Target, a leotiomyceta protein listed as D-arabinitol (possibly one domain of it): MPNITAHYANVADPDSVDDAIANIISKHGRIDNLVTSAGFTGNFDAISYPHDRIQRLWGVVVDGTYLFATRVARHLIERQAAGNMVPIGNMSGSIVNIPQPQAPYNAAKAAVSHLAASLALEWARHRIRVNCISPGYILTALASKILDENPDLRKKWTSLIPVGSMGVPEDLMGPITFLLSNASRYVTGANLRVDGGYTLT

Starting minibinder, 72 residues: DDDDEEEEQERLRKELEEMAKEMARLLKKLDGGVNDDGKPKVIAVVRFYESKVKGEAEAVPVPVEVPPKPPS

In silico complex, binder last:
Amino acid sequence: MPNITAHYANVADPDSVDDAIANIISKHGRIDNLVTSAGFTGNFDAISYPHDRIQRLWGVVVDGTYLFATRVARHLIERQAAGNMVPIGNMSGSIVNIPQPQAPYNAAKAAVSHLAASLALEWARHRIRVNCISPGYILTALASKILDENPDLRKKWTSLIPVGSMGVPEDLMGPITFLLSNASRYVTGANLRVDGGYTLT
Amino acid sequence: DDDDEEEEQERLRKELEEMAKEMARLLKKLDGGVNDDGKPKVIAVVRFYESKVKGEAEAVPVPVEVPPKPPS
Repeated sequence: MPNITAHYANVADPDSVDDAIANIISKHGRIDNLVTSAGFTGNFDAISYPHDRIQRLWGVVVDGTYLFATRVARHLIERQAAGNMVPIGNMSGSIVNIPQPQAPYNAAKAAVSHLAASLALEWARHRIRVNCISPGYILTALASKILDENPDLRKKWTSLIPVGSMGVPEDLMGPITFLLSNASRYVTGANLRVDGGYTLT
Repeated sequence: DDDDEEEEQERLRKELEEMAKEMARLLKKLDGGVNDDGKPKVIAVVRFYESKVKGEAEAVPVPVEVPPKPPS
């Protein structure tokens, strides 16, 4: 059975990232694969978006991905070991959602997918693959609670999804697992949309 | 407010646990869940947060998408 270990990490401080990685290695002896995810809420007109919120958003989403990916890559390279990384992006990195003003979030998610492509190129010679998954509307527990309180919003969000329903968290597990497995050994630098076709229309 | 944060943290933890279980099941089916050296894969699944005070955790909730495109 593969050893899957789950962590929350404070990405505001690079030393905290180093400590988290050291703790994983201490407990499990190694890291072979990495999945990173981050989320952030808040919609503000661009001209009045609170600067400290933008800094937090970018630091969590972009810096966090960079810090963990580079530290795990260093570990893999020092071990001369192959590895796979799957940063979780979002469909908002590829399209501009309307009507909400979410420019910093969109920029951050575009950066995640492009960072993945850049690192994939740089680390190919080290047998490290990096592939971004960009989910669409996924009915998480939080989203379900919000939408239970707002059924008109649920109908609005669902109406433009070509497959006719929102995804559930289980819909991401196959794609993630494929990218972590030997079945995807020739796939690197990808940005895989898992959005029920939402971004096609 | 504090209750909403605790609910969100619990929700995020459960989501991560379910994700880990499904990933392990699928990896075993896809390639046995092992590295080239025959040892079990070690997979770190990391969800980021940022705390204003070192040692404190703050959940970073998933953004709520707003309504779809207007009809043409």

At the start, the binder's helix lies against target Ile4, Met173 and Thr177. Its first strand pairs with target segments Asn3–Val11 and Asp32–Ser37, while its second strand and tail reach toward target Tyr137 and Trp157. All structures and outcomes here are computed, with nothing measured in a lab. Below, mutated residues are the binder's, and the partners they touch are the target's.

## Round 1

Q: Pro61, in the second strand, only grazes Gly39 and Leu142. What does p.Pro61Leu do?

A: Predicted affinity increases greatly, and this becomes the parent sequence, the best design so far. The pose shifts: Leu61 forms a backbone hydrogen bond with His7 and nestles among His7, Tyr8, Ala20, Ile24 and Phe68. Leucine probably helps by supplying both hydrophobic bulk and the backbone NH that proline lacks.

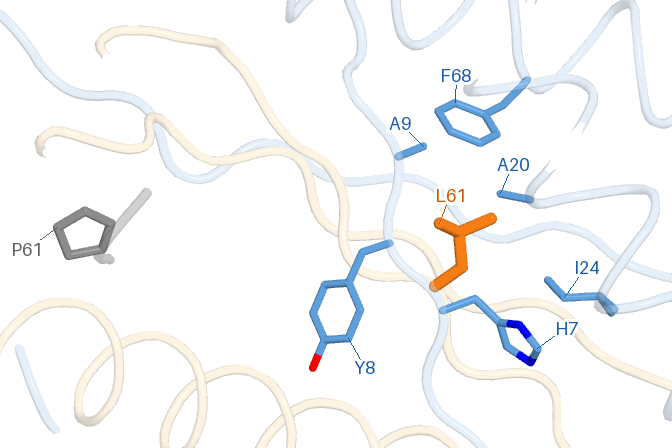
p.Pro61Leu (old side chain gray, new orange), with the old binder overlaid on the new pose and target His7, Tyr8, Ile24 and Phe68 in blue. Dashes in these pictures mark polar contacts in a single prediction; the description keeps to bonds found in a majority of the models.

## Round 2

Q: Helix residue Asp31 touches Ser181 and hydrogen-bonds to the Asn182 backbone; loop residue Lys39 skims Arg30. How does p.Asp31Asn with p.Lys39Tyr fare?

A: The pair ranks lower. Neither new residue makes much contact. Losing the Asn182 bond may matter, though neither mutation is tested alone.

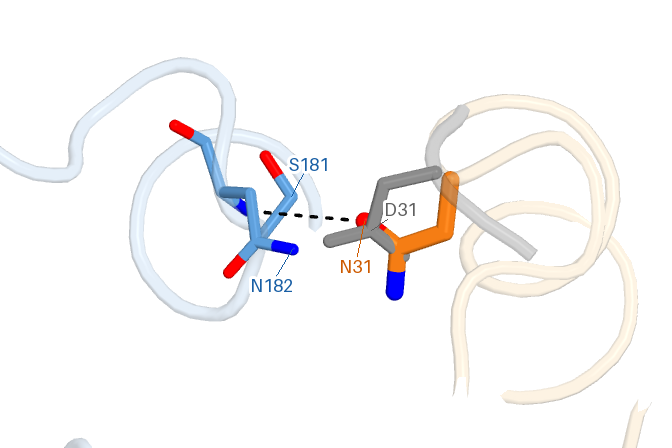
p.Asp31Asn beside target Ser181 and Asn182.

## Round 3

Q: First-strand Val42 rests against His28, Arg30 and Ile31. What follows from p.Val42Tyr?

A: It is predicted to bind worse. Backbone pairing survives, but the Ile31 contact goes, suggesting that the ring fits less well than compact valine.

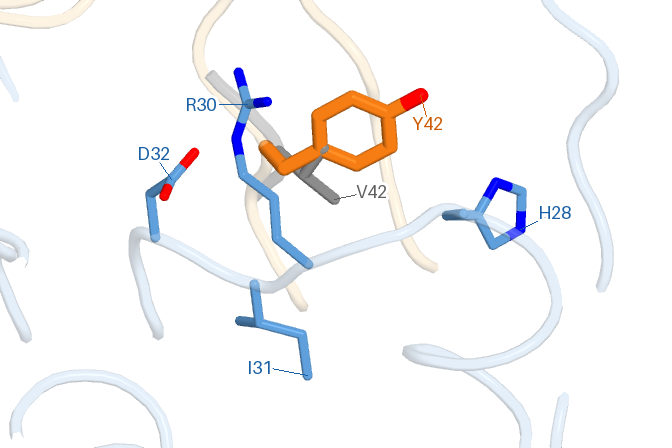
p.Val42Tyr with target His28, Arg30, Ile31 and Asp32.

## Round 4

Q: Helix residue Glu22 touches Met173, and second-strand Glu65 hydrogen-bonds to His28. What about p.Glu22Phe with p.Glu65Asp?

A: The rank hardly moves, so the parent sequence stays. Phe22 still meets Met173, while Asp65 keeps the His28 bond and adds bonds to Asn3. Both seem to preserve the old roles.

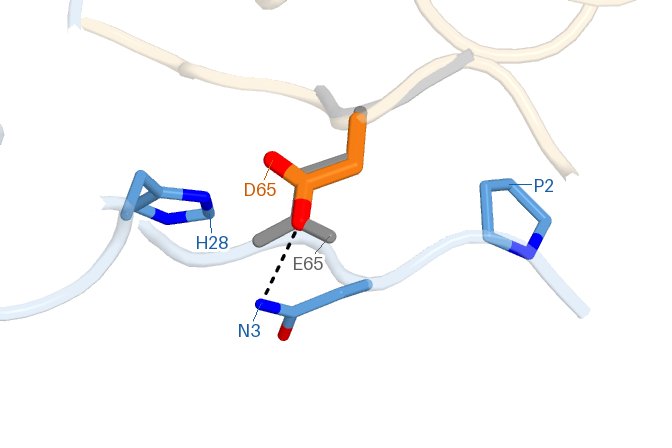
p.Glu65Asp near target Pro2, Asn3 and His28.

## Round 5

Q: Helix residue Leu26 lies on Met173 and Thr177, and Glu65 bonds to His28. How do p.Leu26Ile and p.Glu65Leu perform together?

A: They underperform in silico. Ile26 keeps both partners, but Leu65 touches His28 without a hydrogen bond. That loss may contribute, as may binder Met23 leaving Val35, Met173 and Ile176.

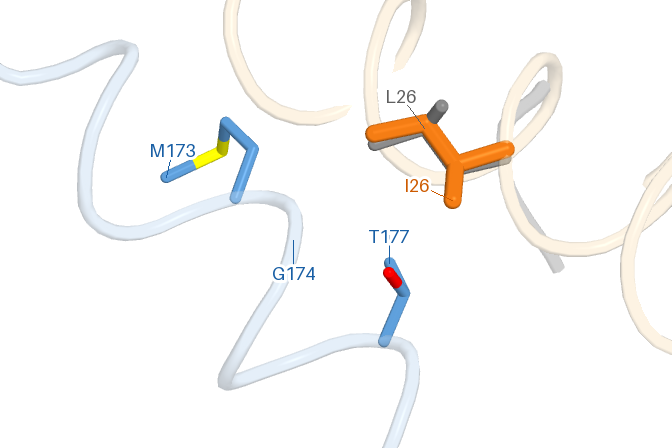
p.Leu26Ile by target Met173, Gly174 and Thr177.

## Round 6

Q: Second-strand Pro63 sits against His7, Ile24 and His28. What does p.Pro63Tyr bring?

A: Predicted affinity decreases. Tyr63 gains a backbone bond with Thr5 but loses His7, so proline's small ring may suit this surface better.

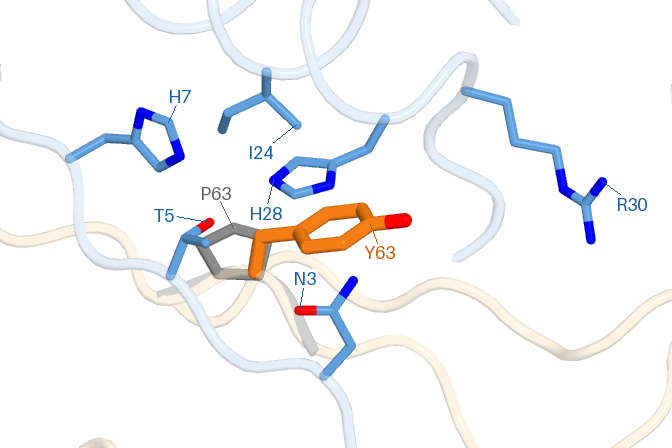
p.Pro63Tyr among target Thr5, His7, Ile24 and His28.

## Round 7

Q: First-strand Arg47 touches Ser37 and Ala38, while Leu61 occupies the patch around Ile24 and Phe68. What happens with p.Arg47Lys and p.Leu61His?

A: Together they are predicted to diminish binding. Lys47 merely brushes Ser37, and His61 retains only His7, without the backbone bond. Polar histidine plausibly suits this hydrophobic patch poorly, but either mutation could be responsible.

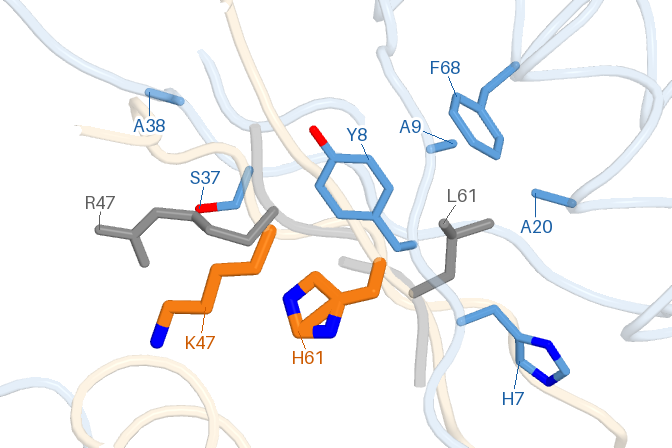
p.Leu61His and p.Arg47Lys with target His7, Tyr8, Ser37, Ala38 and Phe68.

## Round 8

Q: In the first strand, Val46 contacts Thr36 and Phe68, while Tyr49 scarcely reaches Tyr8 and Phe40. How does p.Val46Met with p.Tyr49Trp rank?

A: About level, and neither is kept. Met46 reproduces valine's contacts, and Trp49 finds no steady partner, which may explain the tolerance.

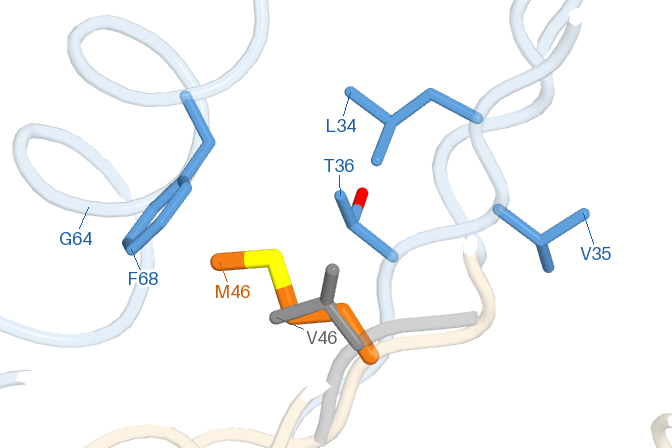
p.Val46Met near target Val35, Thr36 and Phe68.

## Round 9

Q: Leu26 touches Met173 and Thr177; first-strand Ala44 touches Ile31 and pairs with Asn33 and Val35. What comes of p.Leu26Gln with p.Ala44Leu?

A: The design is predicted to bind better and becomes the parent sequence. Gln26 adds a hydrogen bond to Thr177, and Leu44 extends to Ile24 and Leu34. The polar bond, the fuller hydrophobic packing or both could explain the gain.

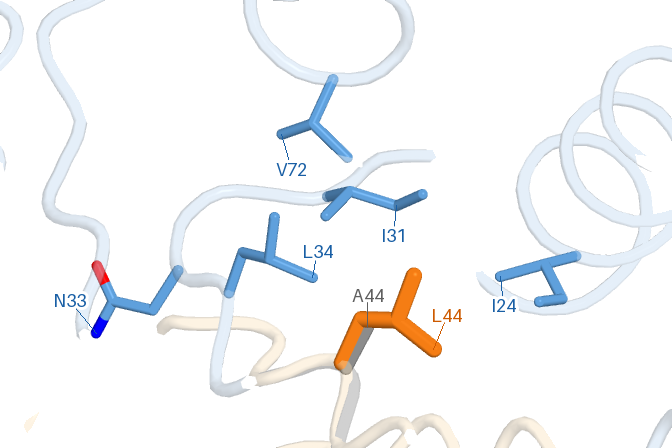
p.Ala44Leu among target Ile24, Ile31, Leu34 and Val72.

## Round 10

Q: First-strand Val45 has only glancing contact with Val35. What is the effect of p.Val45Phe?

A: Predicted affinity holds steady, and valine stays. Phe45 reaches Val35 as binder Met23 loses it, possibly an even trade.

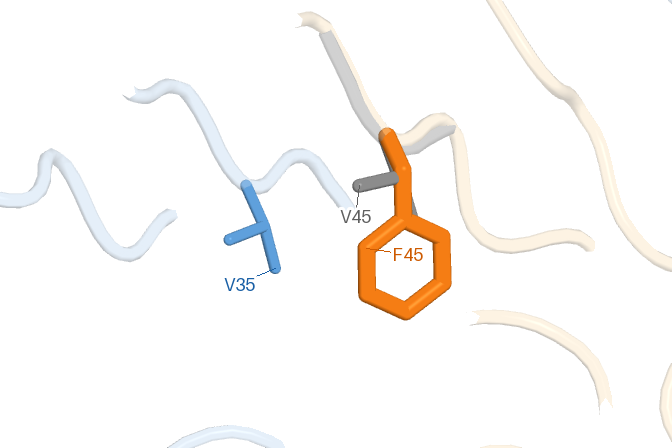
p.Val45Phe beside target Val35.

## Round 11

Q: Helix residue Lys21 leans on Ile4. How does p.Lys21Arg compare?

A: It ranks about the same and is not kept. Arginine also leans on Ile4, presumably using a similar aliphatic stem.

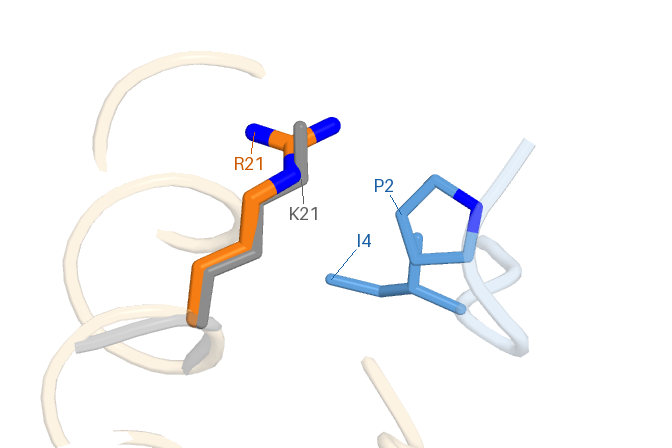
p.Lys21Arg near target Pro2 and Ile4.

## Round 12

Q: First-strand Phe48 sits among Thr36, Ala38, Val60, Gly64, Thr65 and Phe68. What does p.Phe48Leu do?

A: It performs comparably in silico, and the parent sequence stays. Leu48 keeps Ala38, Gly64, Phe68 and the backbone pairing while adding Val11, so an aromatic ring seems optional.

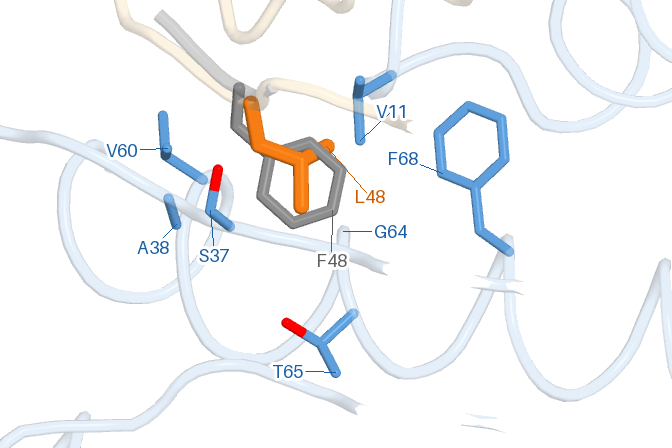
p.Phe48Leu with target Val11, Ala38, Val60, Gly64 and Phe68.

## Round 13

Q: Loop residue Asp37 forms a salt bridge with Arg30. What about p.Asp37Glu?

A: Predicted binding is essentially unchanged, so aspartate stays. Glu37 bridges to Arg79 instead, apparently exchanging one charge pair for another.

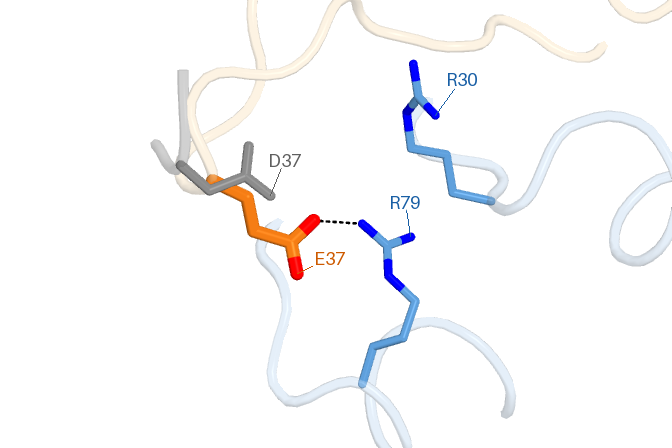
p.Asp37Glu with target Arg30 and Arg79.

## Round 14

Q: Val46 pairs with Val35 and Ser37 while touching Thr36 and Phe68. How does p.Val46His fare?

A: It ranks lower. His46 keeps those contacts and adds a bond to the Ser37 backbone, so its contacts do not explain the drop. Burying a polar ring beside Phe68 may be costly.

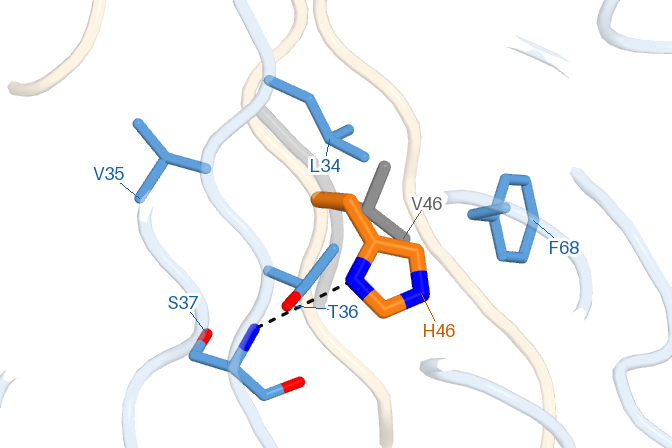
p.Val46His by target Thr36, Ser37 and Phe68.

## Round 15

Q: Second-strand Ala57 pairs with Val11 and touches Val60. What follows from p.Ala57Val?

A: It roughly ties with the parent sequence in silico and is set aside. Val57 adds packing against Val11 and Arg56; why this brings no gain is unclear.

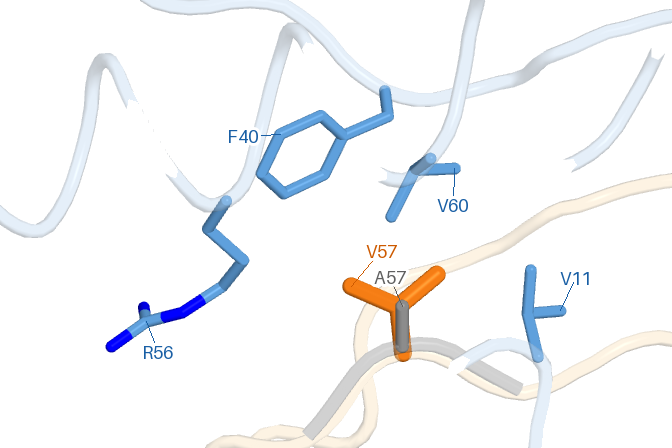
p.Ala57Val near target Val11, Phe40, Arg56 and Val60.

## Round 16

Q: Helix residue Met23 contacts Val35, Met173 and Ile176, and Val46 contacts Thr36 and Phe68. What happens with p.Met23Asn and p.Val46Trp?

A: Predicted affinity decreases sharply. Asn23 hardly reaches the target, while Trp46 extends to Gly64 and binder Phe48 loses its backbone bond with Gly39. Lost hydrophobic packing and crowding along the strand are both plausible causes.

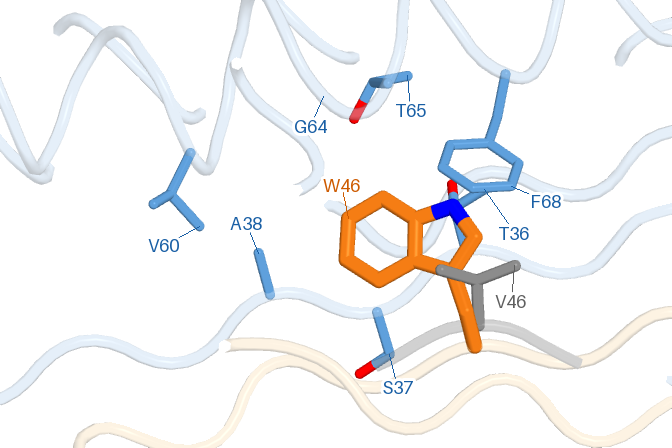
p.Val46Trp among target Thr36, Ser37, Gly64 and Phe68.

## What the target wants

The best design comes from round 9. It carries p.Leu26Gln, p.Ala44Leu and p.Pro61Leu, ranks far higher than the start and has a confidently predicted interface.

Final sequence: DDDDEEEEQERLRKELEEMAKEMARQLKKLDGGVNDDGKPKVILVVRFYESKVKGEAEAVLVPVEVPPKPPS

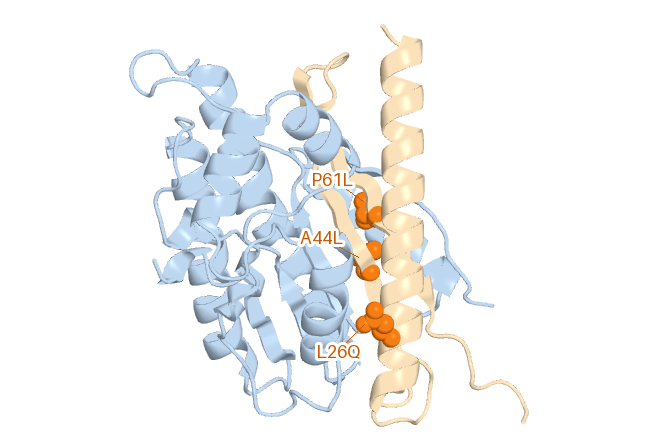
The final complex, with the target pale blue, the binder pale orange and the mutated side chains as orange spheres.

The predictions favor a binder whose first strand pairs with target Asp32–Gly39 and whose second pairs with target Asn3–Val11, with hydrophobic side chains facing target Ile24 and Phe68. On the binder, Leu61 has the clearest support, while Leu44 and Gln26 are supported as a pair. Compact Val42 and Pro63, valine or methionine at 46, and phenylalanine or leucine at 48 complete the strand packing. Paired mutations tentatively favor keeping hydrophobic Met23, hydrogen-bonding Asp31 and an acidic residue at 65.

The predictions disfavor tyrosine at binder positions 42 and 63 and histidine at 46. Histidine at 61, asparagine at 23 and tryptophan at 46 are also suspect, though none is tested alone. The substitutions tried at 21, 22, 37, 45, 49 and 57 appear to make little difference.